Scientist: The target is bacterial small ribosomal subunit protein uS8: MLDTISDMLTRIRNAQMAGHEEVEIPFSKLKLAIAKILEEKNFIESVEKDGEGTGKKVRIQLKYENISNNKRVPFIKGIRRVSREGQRIYAKKSEIKSVKNGYGFSVVSTSRGVMTGESARKNGLGGEVICEVW

The starting nanobody, numbered sequentially along its chain, is: QVQLQESGGGLVQAGGSLRLSCAASGSILRILGGGWYRQAPGKEREQVAGIDSDGNTTYADSVKGRFTISRDNDTVYLQMNSLKPEDTAVYYCAAFLGIDSDEYSWEEYWGQGTQVTVSS

Backbone model:
């Protein structure tokens, strides 16, 4: 079975490369949760669940960096897929590392839900490290 | 240290052609995709072409039919045909490089720019 989270991240990359305003991703609760973290960190403009039934999608409005007078470059500079099919990576709260010296963040799946690595550490939680974004 | 090296710019008469190349050096990482951007004096930087890891391409309306983007593992190319004075700009390469052994992890890098001047 293909790694569906890696498919989500690839769709985001390709849409940014093409300069698209938005990207649609097949819905899952985990994908929506990851996208909500991106929104909370202001790495995307917005996210919503769209559609019903088997046609449900995660619809992301992509963010581009404006440098004087609407110069557009992608806001997300890079993504690392940490856990993947066949190799799950777990970290205790003390093992959760800073990403890009604090300019990025990790996404961690904990017993209390999906959150940033910093939030997990502050709440005394470890979990599966899904990806790093910067 | 990874660096993108742009080449192929220069002066050409209207109606002429140039081929821009953008190669990653100082790294064994492969190019997953890329794009070309341009900025004329006093204008905003705009994307003129993009290509993803599946080979899907996009083009600005102003260059459709004249420019062709392509890539291999090492290089992103822009073939520019039927050049017009309005195409005069600094052209910047952006490339998405794989940062792990898989194709899912990536980081975007930029070149320094190469001047393209189209005389009438």
């Amino acid at each position: 079975m293909l790694d569906t989270i890696s498919d989500m991240l690839t769709r985001i990359r390709n849409a940014q490369m093409a300069g698209h305003e938005e990207v649609e991703i097949p819905f899952s609760k985990l994908k929506l949760a990851i996208a909500k973290i991106l929104e909370e960190k202001n790495f995307i403009e917005s996210v919503e669940k769209d559609g019903e039934g088997t046609g449900k999608k995660v619809r992301i409005q992509l963010k581009y960096e404006n440098i004087s007078n609407n110069k557009r470059v992608p806001f997300i500079k890079g993504i690392r897929r940490v856990s993947r099919e066949g190799q799950r990576i777990y970290a205790k709260k003390s093992e959760i590392k800073s990403v890009k010296n604090g300019y990025g963040f990790s996404v961690v799946s904990t017993s209390r839900g999906v959150m940033t690595g910093e939030s997990a550490r502050k709440n005394g939680l470890g979990g599966e490290v899904i990806c790093e974004v910067w | 240290q990874v660096q993108l090296q742009e080449s192929g710019g220069g002066l050409v008469q209207a109606g002429g052609s140039l081929r821009l190349s953008c190669a990653a050096s100082g790294s064994i990482l492969r190019i997953l995709g890329g794009g070309w951007y341009r900025q004329a004096p006093g204008k905003e930087r705009e994307q003129v072409a993009g290509i993803d890891s599946d080979g899907n391409t996009t083009y600005a309306d102003s260059v459709k039919g004249r420019f062709t983007i392509s890539r291999d593992n090492d290089t992103v190319y822009l073939q520019m045909n039927s050049l017009k004075p309005e195409d005069t700009a600094v052209y910047y390469c952006a490339a998405f490089l794989g940062i792990d052994s898989d194709e899912y992890s990536w980081e975007e890098y930029w070149g320094q720019g190469t001047q393209v001047t189209v005389s009438s």

All structures and binding effects here are predicted from modelled interfaces, not measured.

What do I51F, D54N, I99D and S105T do to the binder?

Colleague: Predicted binding is greatly reduced, with no reliable pose. Originally, I99 rests against target R80 and W134, and S105 hydrogen-bonds to the target's R81 backbone. Disturbing either could matter, but no edit can be singled out.

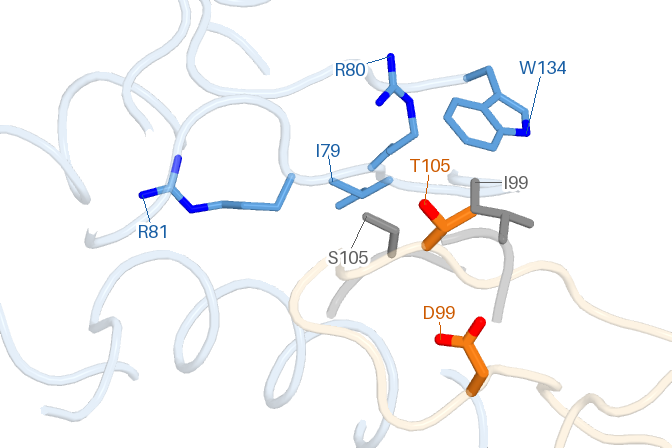
Binder S105T and I99D near target R80, R81 and W134, with old side chains gray, new ones orange and target residues blue. The close-ups each come from a single predicted structure, whose polar contacts are dashed; the text counts only contacts that most of the models share.

Scientist: What about T58S alone?

Colleague: Predicted binding is essentially unchanged, so the edit is dropped. Threonine grazes target A18 and H20, and serine only A18, suggesting the methyl group contributes little.

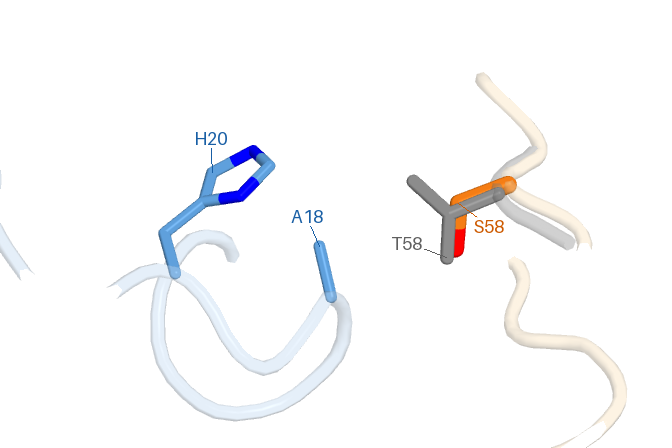
Binder T58S near target A18 and H20.

Scientist: And L32T, D52N, E103R and E108H?

Colleague: They sharply reduce predicted binding, leaving no dependable pose. Beforehand, binder L32 and E103 contact target R13, D52 meets target N14, and E108 lies against target P74. An arginine near target R13 might be repelled.

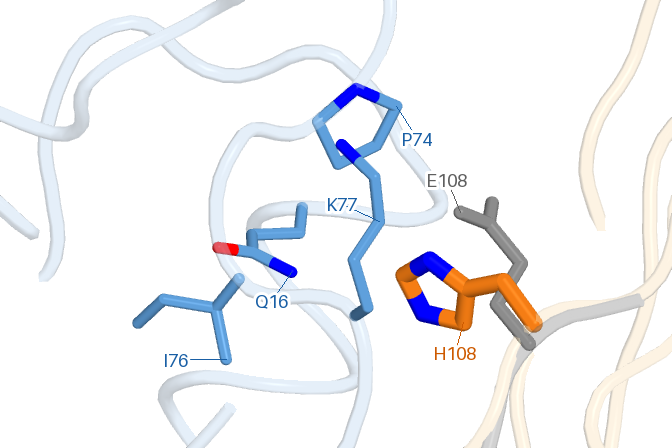
Binder E108H, overlaid on the earlier pose, near target P74 and K77.

Scientist: How do I51R, D100I and S105G fare?

Colleague: Predicted binding is much reduced, and the pose is uncertain. D100I removes the charge that pairs with target R80, while glycine may loosen the binder's CDR3 loop beside target R81.

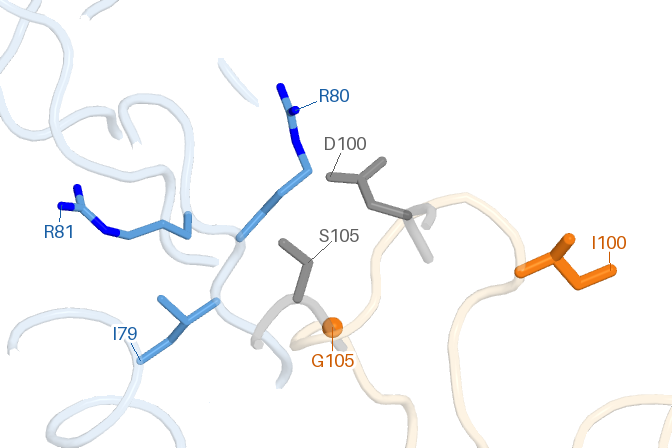
Binder S105G and D100I near target I79, R80 and R81.

Scientist: What follows from G33L, G34S, T58V and I99R?

Colleague: A large reduction in predicted binding, again without a trustworthy pose. Both glycines skim target M17, so larger residues may crowd it. I99R also puts positive charge where isoleucine touches target R80.

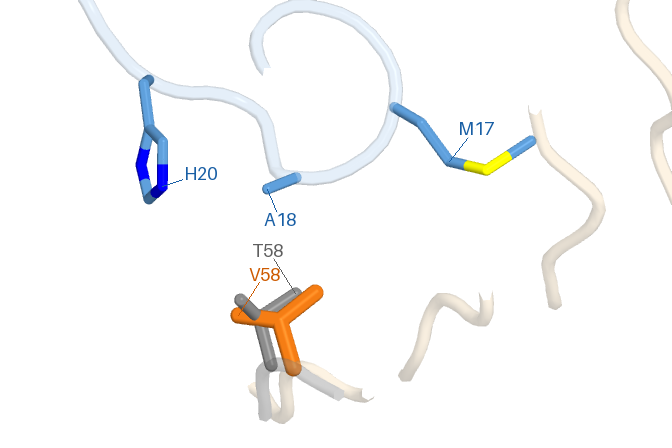
Binder T58V, overlaid on the earlier pose, near target M17, A18 and H20.

Scientist: What about I28N, Y104F and E108I?

Colleague: Predicted binding is improved, making this the running best. Binder F104 keeps target S6 and adds R81. Binder I108 retains the contact with target P74 and the backbone hydrogen bond to K77, and now also nestles against K77. Position 28 has no consistent contact either way. Extra nonpolar packing may help, though the edits aren't separated.

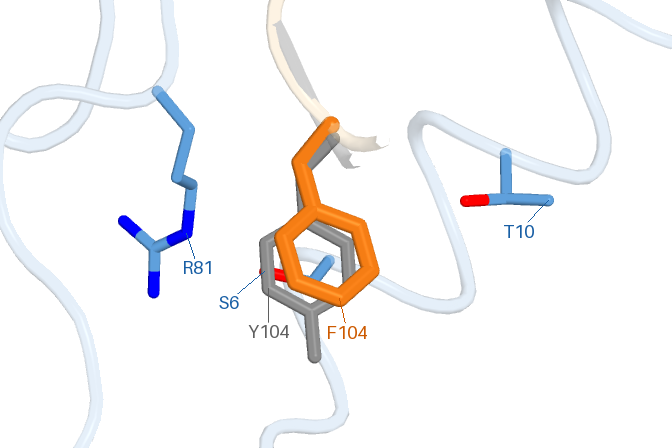
Binder Y104F near target S6, T10 and R81.

Scientist: And L32W, D100Q and E103Y on that design?

Colleague: They reduce predicted binding. Binder Q100 loses the salt bridge to target R80, Y103 loses the backbone hydrogen bond to target R13, and W32 finds no stable partner. Binder I99 also comes away from target R80 and W134.

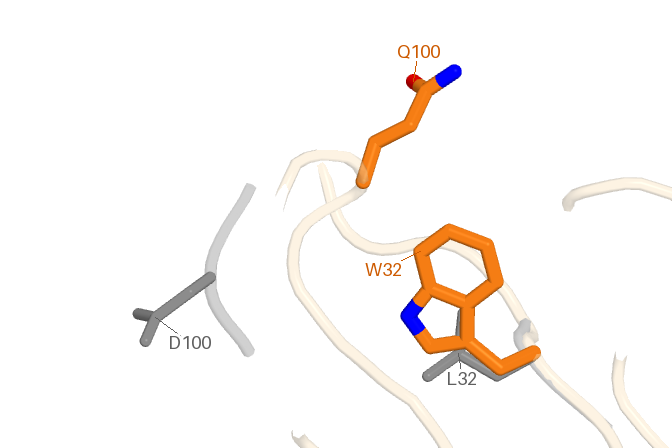
Binder D100Q and L32W, with the old binder overlaid on the new pose.

Scientist: How does the round with D52A, S105Y and E107W go?

Colleague: Predicted binding is greatly reduced, and no convincing pose emerges. Binder E107 forms a salt bridge with target K100 and a hydrogen bond with W134, an arrangement tryptophan cannot reproduce. Tyrosine at 105 may also be too bulky beside target R80.

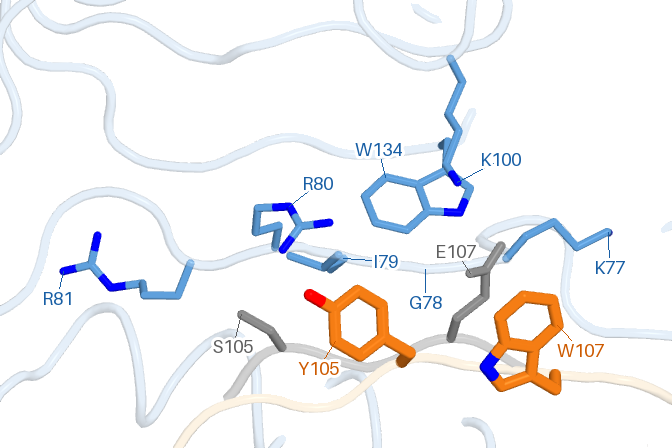
Binder S105Y and E107W, overlaid on the earlier pose, near target R80, K100 and W134.

Scientist: What does S105A do alone?

Colleague: It reduces predicted binding. Alanine still touches target R80 but lacks the hydroxyl that bonds to the R81 backbone. Binder F104 gains a backbone hydrogen bond to target R81, apparently not enough to compensate.

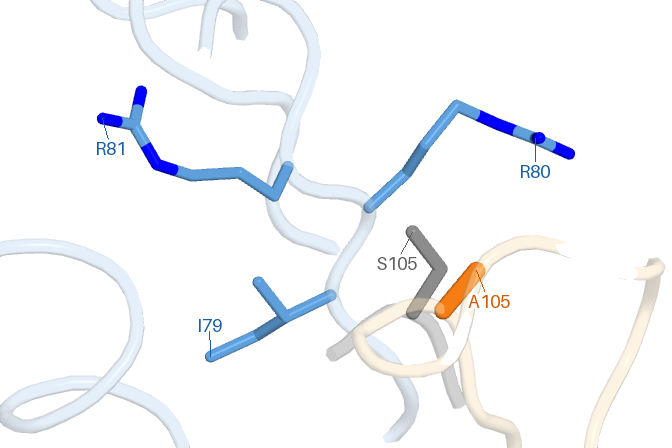
Binder S105A near target I79, R80 and R81.

Scientist: And F96Y?

Colleague: Predicted binding improves, and Y96 joins the running best. The ring stays against target R13 and M17, while a hydrogen bond forms to Q16, plausibly the benefit of the added hydroxyl. A like-charge contact between binder R45 and target K71 also disappears.

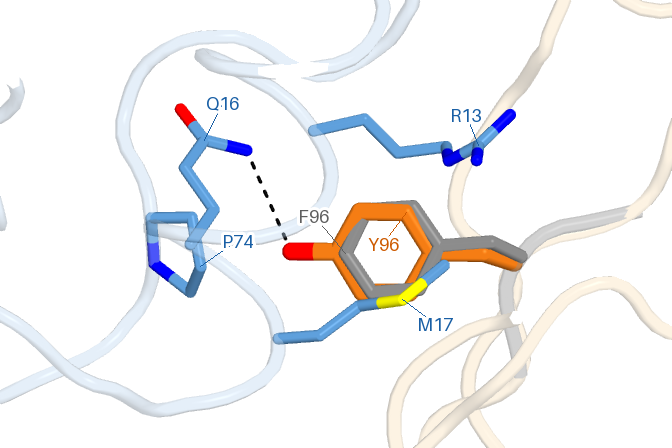
Binder F96Y near target R13, Q16 and M17.

Scientist: What happens with N28I, D54Y, F104Y and I108E?

Colleague: Predicted binding is reduced. This reverses the earlier trio and adds Y54, which only brushes target T10 and N14. Binder E108 loses packing against target K77, and binder R45 again approaches target K71. Binder Y104 touches target R81 here, so that contact alone is unlikely to explain the trio's earlier gain.

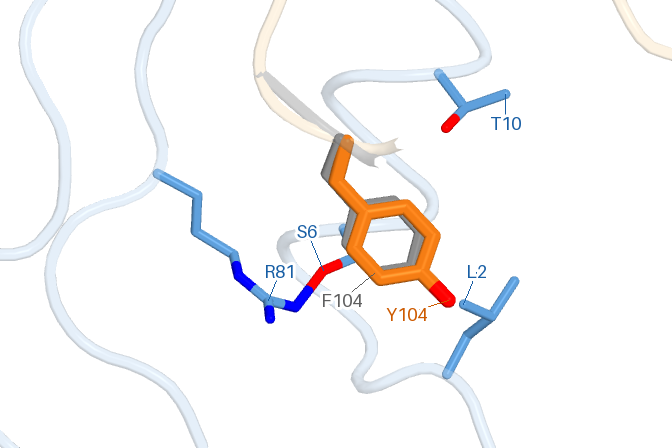
Binder F104Y near target S6, T10 and R81.

Scientist: How about S53T, D100S and D102I?

Colleague: Together they greatly reduce predicted binding. Binder T53 still hydrogen-bonds to target R13, though no longer to N14. Replacing the aspartates removes the salt bridges to target R80 and R84, probably the larger cost on such a basic surface.

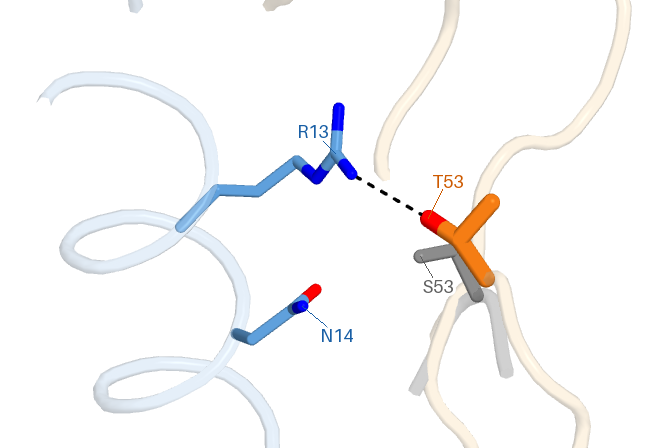
Binder S53T near target R13 and N14.

Scientist: And L32A, D52P and S105A?

Colleague: Predicted binding falls steeply, with no reliable pose. S105A is already unfavorable alone. Additionally, A32 may lose leucine's reach to target R13, and proline could distort the binder's CDR2 beside target N14 and M17.

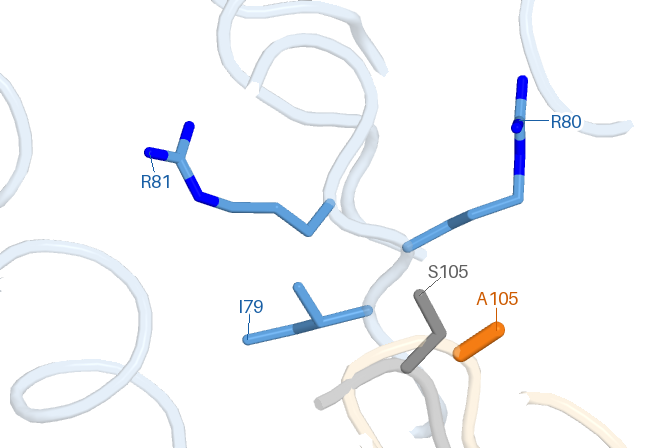
Binder S105A beside target I79, R80 and R81.

Scientist: What do D54G, T58S, E103P and F104L give?

Colleague: Improved predicted binding, and all are carried forward. Binder L104 reaches target T10 and R81 as well as S6. P103 makes a backbone hydrogen bond to target R13, S58 bonds to the target's A18 backbone, and G54 gives up only a faint contact. Binder D102 gains a salt bridge to target R81, although D100 packs less against target R80. T58S was neutral alone earlier, and the credit here can't be divided.

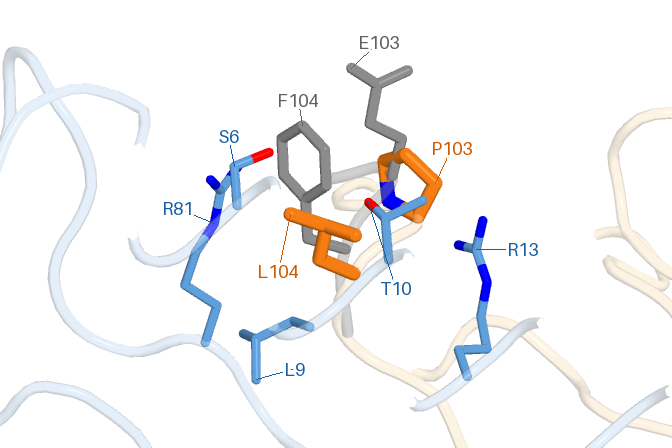
Binder F104L and E103P near target S6, T10, R13 and R81.

Scientist: What about Y96D?

Colleague: Predicted binding is greatly reduced. Aspartate gains a salt bridge to target R13 but loses tyrosine's contacts with Q16 and M17. Binder S53 also loses its hydrogen bond to target R13, and CDR2 packing against target M17 and A18 slips. Charge pairing seemingly cannot replace the aromatic ring here.

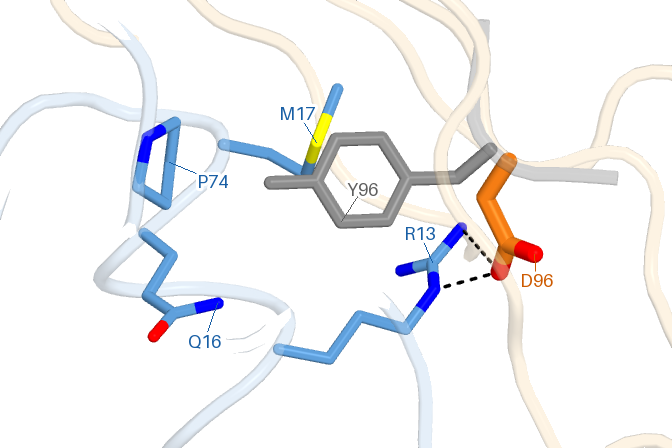
Binder Y96D near target R13, Q16 and M17.

Scientist: Which design is best overall?

Colleague: The one carrying I28N, D54G, T58S, F96Y, E103P, Y104L and E108I. Its predicted binding is greatly improved over the start, with moderate confidence in the modelled interface. Its sequence is: QVQLQESGGGLVQAGGSLRLSCAASGSNLRILGGGWYRQAPGKEREQVAGIDSGGNTSYADSVKGRFTISRDNDTVYLQMNSLKPEDTAVYYCAAYLGIDSDPLSWEIYWGQGTQVTVSS

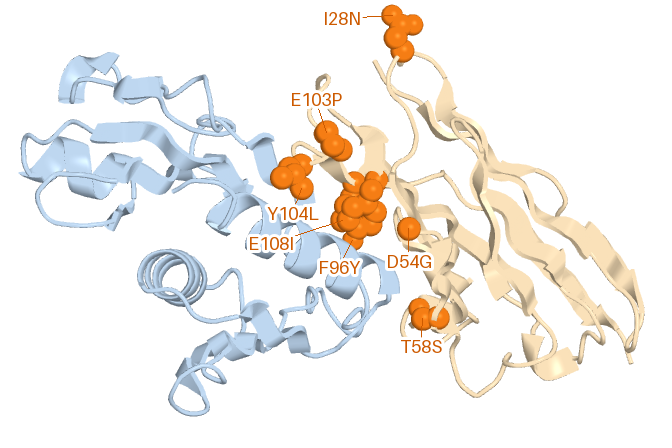
The final complex, with the target pale blue, the binder pale orange and side chains that differ from the start as orange spheres.

Scientist: So what does this target want from a binder?

Colleague: The predictions favor an interface carried by CDR3, combining well-placed acids with nonpolar packing. Binder D100, D102 and E107 pair with target R80, R81, R84 and K100, while binder I99 covers target R80 and W134. Binder W106, never edited, lies against target R13 and I76 through I79.

Single edits support tyrosine at binder 96, against target Q16 and M17, and serine at 105, bonding to the target's R81 backbone. Grouped edits favor, less certainly, proline at 103, leucine at 104 and isoleucine at 108. In CDR2, the small polar D52, S53 and S58 meet the target helix from R13 to A18.

The predictions argue against stripping the salt-bridging acids, removing the hydroxyl at 105 or trading the ring at 96 for an acid. Charge at 99 and bulk at 33 and 34 also look risky, though they appear only alongside other edits.